# Side-chain variants of a minibinder against a Knr4/Smi1-like protein

The target was a Knr4/Smi1-like domain-containing protein from the Terrabacteria group.

Target sequence: MSVKDIIKKIKDMPNCLVFPPDGVPKTEGNLELPADVQDFYEVCGGVKLFQNADYKINIVPPQEFIMANPMIVGEKCESDISSYWYIVADDGNGEFLTIDLGGNRKGRCYDSFYDRHGVVGDSKIIAFSFTELLDRLIQNEGQYWYWLNEHFNLGDAYDEID

Starting binder sequence: SRFIELAKEATEEVNRRLDEVPLHISEEEVLEGYADLTSYVDDFLMEELGLDSPDEFNDFERDMIFHFFHYILRMLEWKKMGEGNKIRRR

Folding the sequences together gives this model.
């Protein structure tokens, strides 16, 4: 299912909102967006999912798709792989999910809540693409974060870093 | 890498120690716990890497340790506020 098909589905879902397009995010340097992220922002300016649920989650507007480290820890940390992580989602309460724009990791999504963002061994991979993230969030239906389930394991952001 | 594997070990031990910190600790206990846990992380990593001081960590190691120290502080502040179980965190 394409990200554009998923957006059409969201428009018909109760307690979810789709915002009009407001440009495609800009990144620092020559970082290219994953194609599905670009497709998403070409047709909408973010979504709000399950706004009546205990675990609502939003895909950020394009102007909030920014480097994670300055927002979360107040510094760029340019020597760490987390310097390539960009905010892609928020819970409306100051916590974030991120997407990796770095090299062969491009498209991986992480749990970047402030008490685990960038911590080796506690930075869970929660999806391998933006499309997968969006699909998993929709299937989770505003329930407790699917990646914190005891049996969930897609690995850690720092696995296989040399 | 060796540093990543050591950092995972440090994370596991820090988490084990954090699980034993009671809820509703004082601000003074937050600061003491922070000093104790960050010293543990520095000492463990320096010993396993054969370093004599924290200044010998390279830029990559320092950036990762920075995230870890940020984590330790936030976890202790959650204990002070009575929120200590990260499985039940937002």
């Amino acid at each position: 299912m394409s990200v554009k098909d998923i957006i059409k589905k969201i428009k018909d879902m109760p307690n979810c909102l789709v915002f009009p397009p407001d440009g495609v995010p800009k990144t620092e340097g020559n970082l290219e967006l994953p194609a599905d992220v670009q497709d998403f922002y070409e047709v909408c300016g973010g979504v709000k999912l399950f706004q009546n649920a205990d675990y609502k989650i939003n895909i950020v507007p394009p102007q909030e798709f920014i480097m994670a480290n300055p927002m979360i820890v107040g510094e760029k940390c340019e020597s760490d792989i987390s310097s390539y992580w960009y905010i892609v989602a928020d819970d409306g309460n100051g916590e974030f999910l991120t997407i990796d724009l770095g090299g062969n990791r491009k498209g991986r999504c992480y749990d970047s809540f402030y008490d685990r963002h960038g911590v080796v061994g506690d930075s869970k991979i929660i999806a391998f693409s933006f499309t997968e993230l969006l699909d998993r969030l929709i299937q989770n239906e505003g329930q407790y974060w699917y990646w914190l389930n005891e049996h969930f394991n897609l690995g850690d952001a720092y696995d296989e870093i040399d | 890498s060796r540093f990543i594997e050591l950092a995972k070990e440090a994370t596991e031990e820090v988490n084990r120690r954090l699980d034993e910190v009671p809820l509703h600790i004082s601000e003074e206990e937050v600061l003491e716990g922070y000093a104790d846990l960050t010293s543990y992380v520095d000492d463990f990593l320096m010993e396993e890497l054969g370093l004599d001081s924290p200044d010998e960590f390279n830029d990559f190691e320092r950036d990762m340790i920075f995230h870890f120290f940020h984590y330790i502080l936030r976890m202790l502040e959650w204990k002070k506020m009575g929120e200590g179980n990260k499985i039940r965190r937002r």

All structures and binding effects below were computed, not measured, and should be read as predictions.

## 1. p.Phe66Leu

Predicted binding after p.Phe66Leu was on par with that of the parent (the best design so far), which was retained. Binder Phe66, in helix 3, had rested against target Val73, Glu75 and Cys77. The smaller leucine found no lasting partner, suggesting that this packing contributed little.

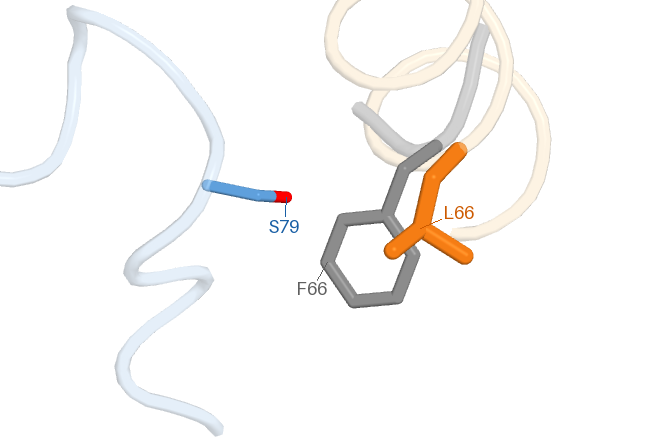
Overlay of p.Phe66Leu near target Ser79, with the old side chain gray, the new one orange and the target blue. In every panel, a dashed line is a polar contact in that particular model; the text goes by what most predictions agree on, which may be fewer bonds.

## 2. p.Asp59Ser and p.Asp63Arg

Together, p.Asp59Ser and p.Asp63Arg were predicted to make a far looser binder, and were dropped. In helix 3, binder Asp59 had grazed target Ser79, while binder Asp63 lay against target Cys77 and hydrogen-bonded to the Ser79 backbone. The variant could not be placed reliably. Arginine may have been too bulky for this loop, but neither mutation was tested alone.

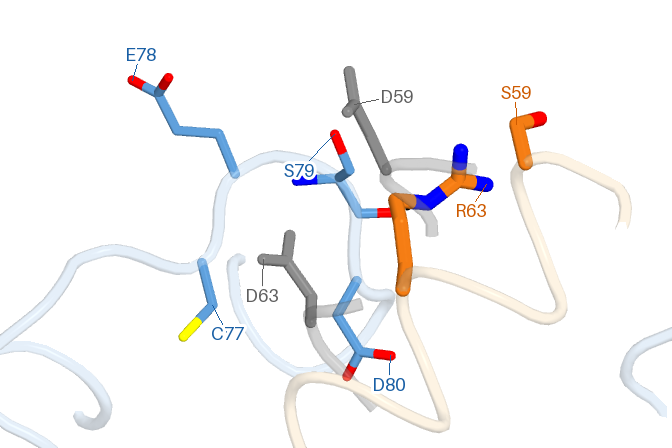
The p.Asp59Ser and p.Asp63Arg sites with target Cys77, Glu78, Ser79 and Asp80.

## 3. p.Arg88Lys

The computed verdict on p.Arg88Lys was inconsequential, and the parent stayed. Binder Arg88, in the terminal loop, had brushed target Tyr144. Lysine kept the positive charge and only skimmed target Asn93, Arg116, Trp145 and Leu148, consistent with a peripheral role.

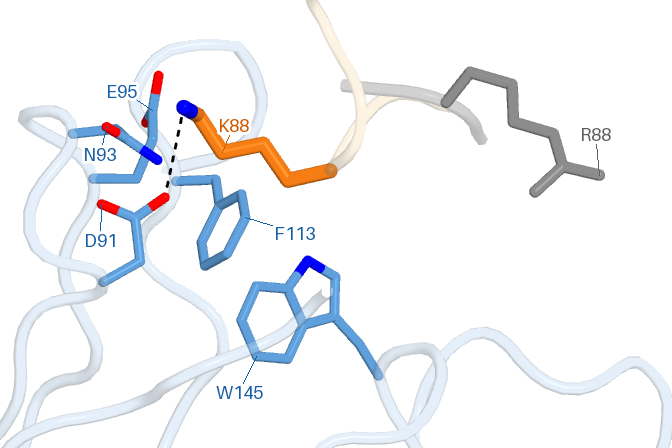
Overlay of p.Arg88Lys with target residues including Asn93, Glu95 and Trp145.

## 4. p.Ala7Met

Under p.Ala7Met, modelled binding was far better, and the variant became the parent. Both residues touched target Val120 from helix 1, but the longer methionine plausibly covered this nonpolar side chain more fully. The pose also shifted: binder Asn15 gained a hydrogen bond to target Asp122, and binder Phe60 and Met64 reached target Ile161, although binder Ser1 lost its backbone bond to that residue.

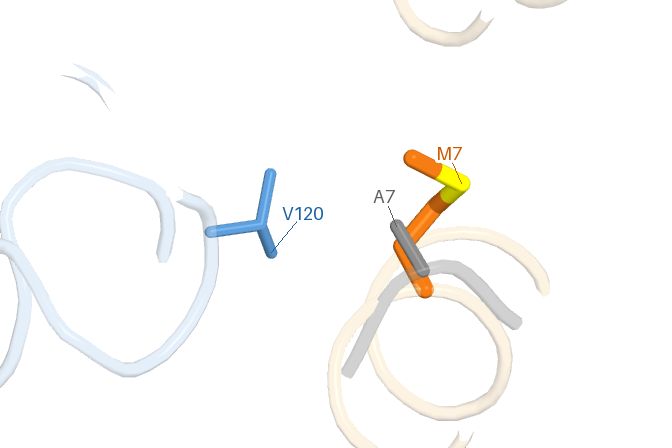
The p.Ala7Met site beside target Val120.

## 5. p.Ile4Ala and p.Phe68Trp

Predicted binding after p.Ile4Ala and p.Phe68Trp was far worse than the parent's, so neither was kept. Binder Ile4 had leaned on target Ile161, and binder Phe68 had scarcely reached target Val119. No dependable pose emerged. Lost nonpolar packing in helix 1, crowding by tryptophan in helix 3, or both could have been responsible.

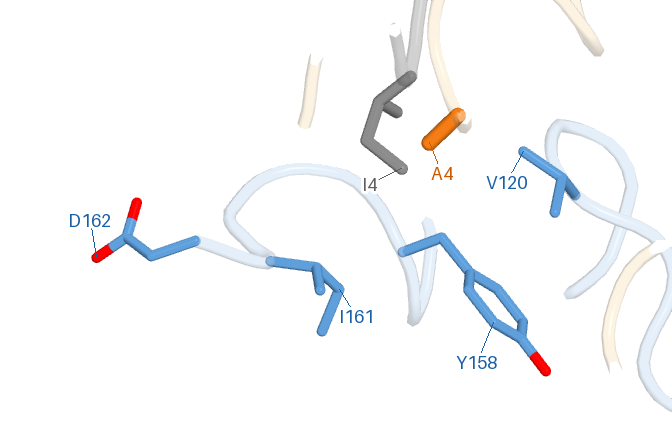
The p.Ile4Ala site with target Val120, Tyr158, Ile161 and Asp162.

## 6. p.Ser1His

The mutation p.Ser1His was predicted to give a far looser binder and was discarded. Binder Ser1 had hydrogen-bonded to target Asp162, whereas histidine merely brushed target Ile161 and Asp162. Binder His67 also lost a hydrogen bond to target Asp80. The ring perhaps fitted poorly where the chain ends met.

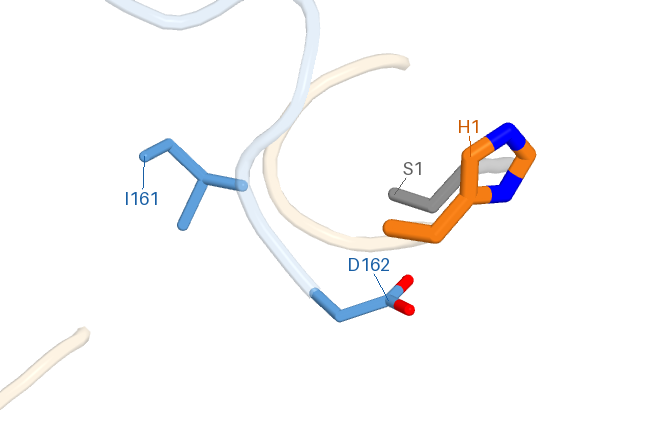
The p.Ser1His site beside target Ile161 and Asp162.

## 7. p.Arg88Met

Modelling judged p.Arg88Met inconsequential, leaving the parent unchanged. In this parent, binder Arg88 had formed a salt bridge with target Asp122 and a backbone hydrogen bond to target Arg116. Uncharged methionine held no persistent contact, so these loop interactions appeared dispensable.

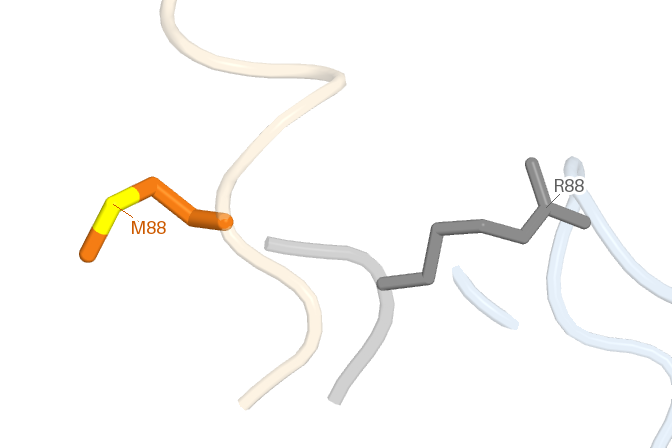
Overlay of p.Arg88Met, with no target residue near enough to draw.

## 8. p.Tyr71Ala

Under p.Tyr71Ala, predicted binding was better, and the mutation was carried forward. Binder Tyr71 had met target Val119 from helix 3, whereas alanine sat against target Asp115. Removing the ring may have let the binder settle more favorably. In the shifted pose, binder Ile4 reached target Val120 and Tyr158, and binder Thr11 met target Asp122, while some other contacts lapsed.

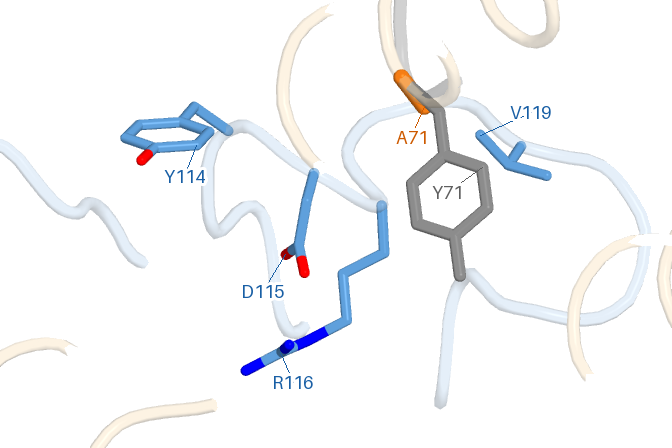
Overlay of p.Tyr71Ala with target Tyr114, Asp115, Arg116 and Val119.

## 9. p.Asp63Ser and p.Met75Arg

Computed binding after p.Asp63Ser and p.Met75Arg roughly matched the parent's, and neither was adopted. Binder Ser63 touched target Asp80 but lacked the aspartate's hydrogen bond to target Ser79. Binder Arg75 kept methionine's packing against target Asp115, bonded to its backbone and formed a salt bridge with target Asp122. Gains and losses along helix 3 may have cancelled, or all been small.

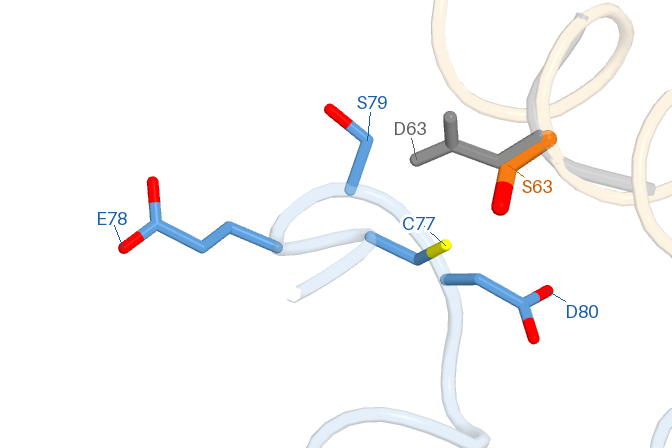
The p.Asp63Ser site with target Cys77, Glu78, Ser79 and Asp80.

## 10. p.Arg90His

With p.Arg90His, the binder was expected to be neither tighter nor looser, so the parent remained. The binder's terminal Arg90 had formed salt bridges with target Glu95 and Asp115, but lay near the like-charged target Arg116. Histidine instead lay against target Tyr144, with a backbone hydrogen bond. This contact and reduced repulsion possibly offset the lost bridges.

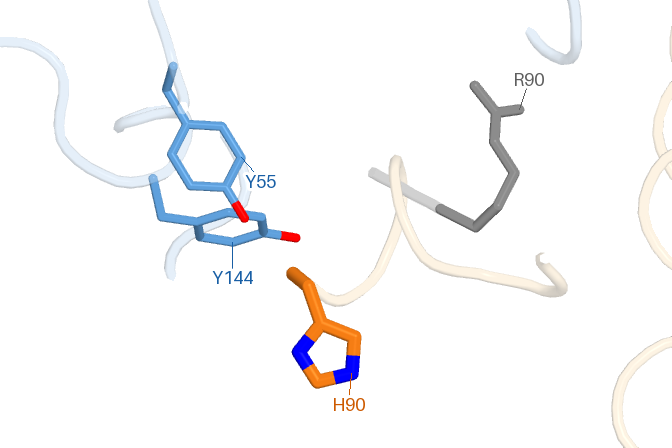
Overlay of p.Arg90His with target Tyr55 and Tyr144.

## 11. p.Phe68Leu and p.Arg74Val

The computed verdict on p.Phe68Leu with p.Arg74Val was beneficial, and both entered the parent. Binder Leu68 touched target Val119 more lightly than phenylalanine had, while binder Val74 preserved arginine's packing against target Tyr114 and Asp115. Binder Thr11 and His67 gained contact with target Val119, and binder Trp78 with target Asp115. Smaller side chains may have seated helix 3 better, though this round did not separate their effects.

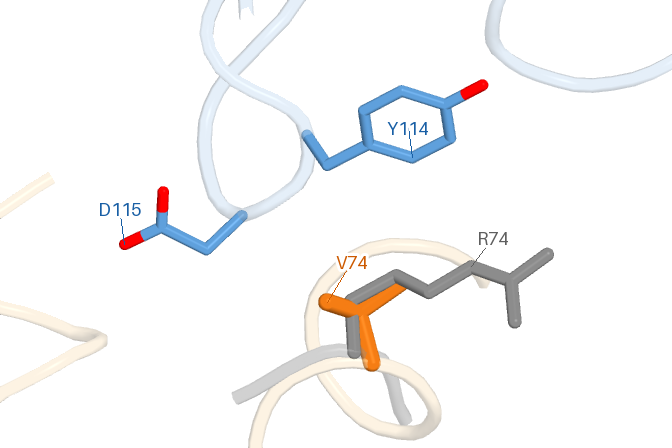
The p.Arg74Val site beside target Tyr114 and Asp115.

## 12. p.Phe66Tyr

Under p.Phe66Tyr, modelled binding was essentially unaffected, and phenylalanine stayed. Tyrosine retained the packing against target Val73, Glu75 and Cys77 and added a hydrogen bond to the Val73 backbone. That bond may only have repaid the cost of displacing water.

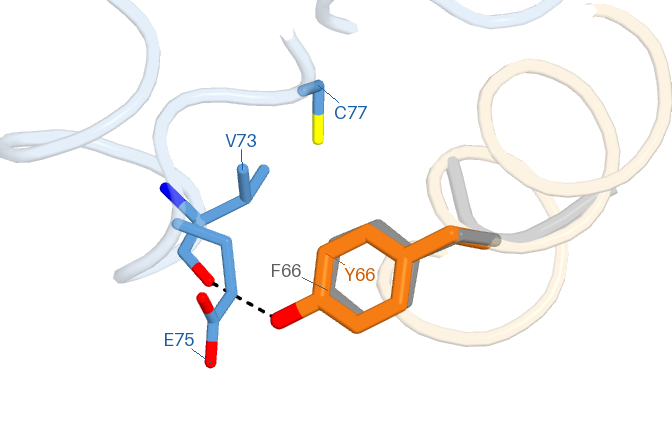
The p.Phe66Tyr site with target Val73, Glu75 and Cys77.

## 13. p.Lys8Ile

Predicted binding after p.Lys8Ile was far worse than the parent's, and lysine was retained. Binder Lys8 had linked helix 1 to target Asp159 through a salt bridge, which isoleucine cannot form. The variant had no trustworthy pose, suggesting that charge pairing with the target's acidic tail mattered.

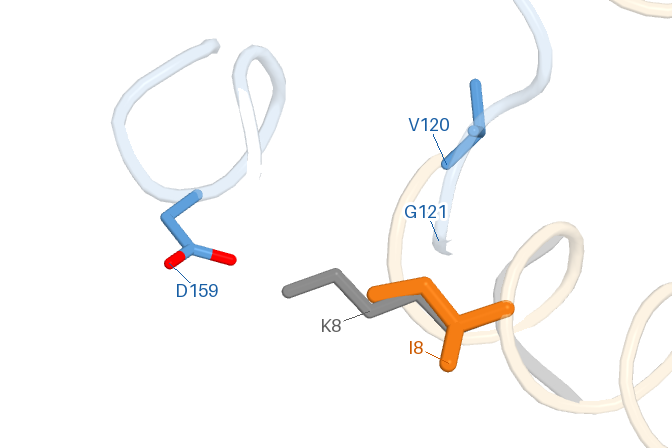
The p.Lys8Ile variant laid onto the parent's pose, with target Val120, Gly121 and Asp159.

## 14. p.Ala71Tyr and p.Trp78Gln

Combining p.Ala71Tyr and p.Trp78Gln was predicted to loosen binding greatly, and both were dropped. Binder Tyr71 touched target Val119 as well as Asp115. Binder Trp78 had covered target Tyr114 and Asp115, but glutamine only grazed the latter. Helix 1 also lost hydrogen bonds to target Val120 and Asp122. Round 8 made the tyrosine a suspect, although losing tryptophan's broad face could also have hurt.

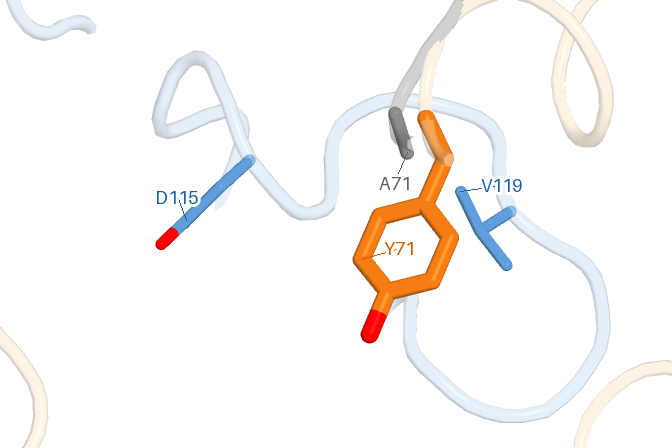
The p.Ala71Tyr site beside target Asp115 and Val119.

## 15. p.His67Leu and p.Trp78Phe

Modelling judged p.His67Leu with p.Trp78Phe strongly detrimental, so the parent stood. Binder His67 had hydrogen-bonded to target Asn69 and Ser82 while nestling among target Cys77, His117, Gly118 and Val119. Leucine's side chain could not supply those bonds, and phenylalanine offered target Tyr114 and Asp115 less surface than tryptophan. Either change might explain why no reliable pose was found.

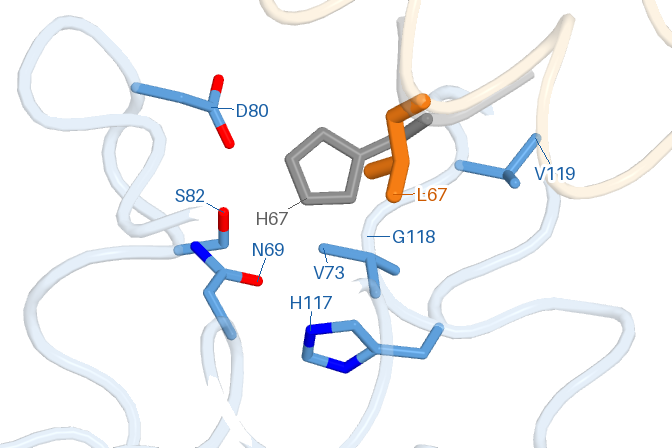
The p.His67Leu site laid onto the parent's pose, with target residues including Asn69, Ser82 and His117.

## 16. p.Ser1Leu and p.Ala71Thr

Under p.Ser1Leu and p.Ala71Thr, predicted binding was far worse, and neither was kept. Binder Ser1 had paired backbones with target Ile161 and touched target Asp162, while binder Ala71 abutted target Asp115. The variant's placement was uncertain. Both mutations added bulk where rounds 6 and 8 had favored small residues, so either could have contributed.

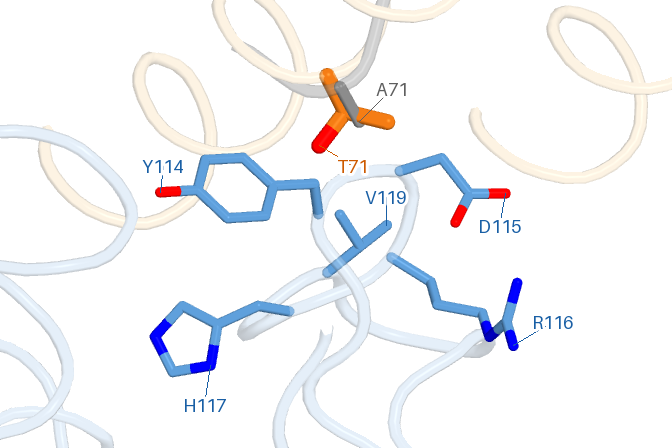
The p.Ala71Thr site laid onto the parent's pose, with target residues including Tyr114, Asp115 and Val119.

## 17. p.Phe60Ser

Computed binding after p.Phe60Ser was level with that of the parent, which was retained. Both side chains touched target Ser79 from helix 3, so an aromatic ring seemed unnecessary beside this small polar residue.

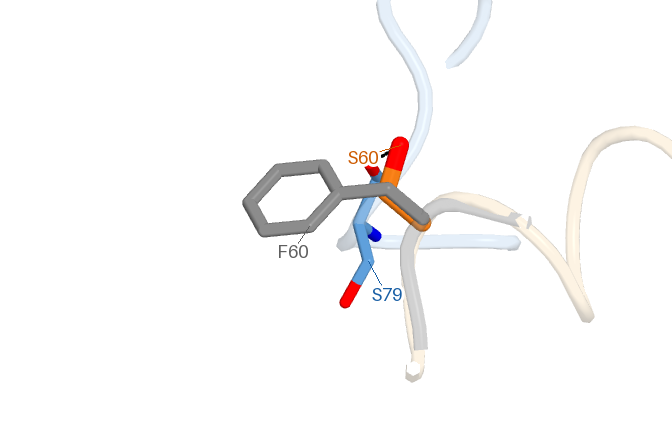
The p.Phe60Ser site beside target Ser79.

## What the predictions favored

The best design came from round 11 and carried p.Ala7Met, p.Phe68Leu, p.Tyr71Ala and p.Arg74Val. Its interface was confidently modelled, and its predicted binding was far better than the starting binder's.

Final binder sequence: SRFIELMKEATEEVNRRLDEVPLHISEEEVLEGYADLTSYVDDFLMEELGLDSPDEFNDFERDMIFHLFHAILVMLEWKKMGEGNKIRRR

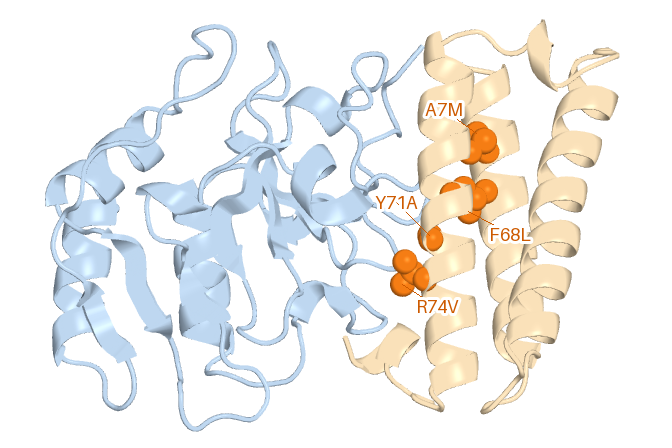
The final complex, with the target pale blue, the binder pale orange and side chains differing from the start as orange spheres.

In and beside binder helix 1, single mutations favored methionine at position 7 against target Val120, lysine at 8 opposite target Asp159, and serine at 1 by the target's C-terminus. In helix 3, the predictions favored alanine at 71 and, jointly, leucine at 68 and valine at 74, facing the target loop around Asp115 and Val119. Support for the binder's nonpolar Ile4, hydrogen-bonding His67 and aromatic Trp78 came from paired mutations and was less certain.

Binder positions 60, 66, 88 and 90 tolerated the substitutions tried. The predictions argued against enlarging binder residues 1 or 71, making residue 8 nonpolar and, more tentatively, introducing arginine at 63 or tryptophan at 68.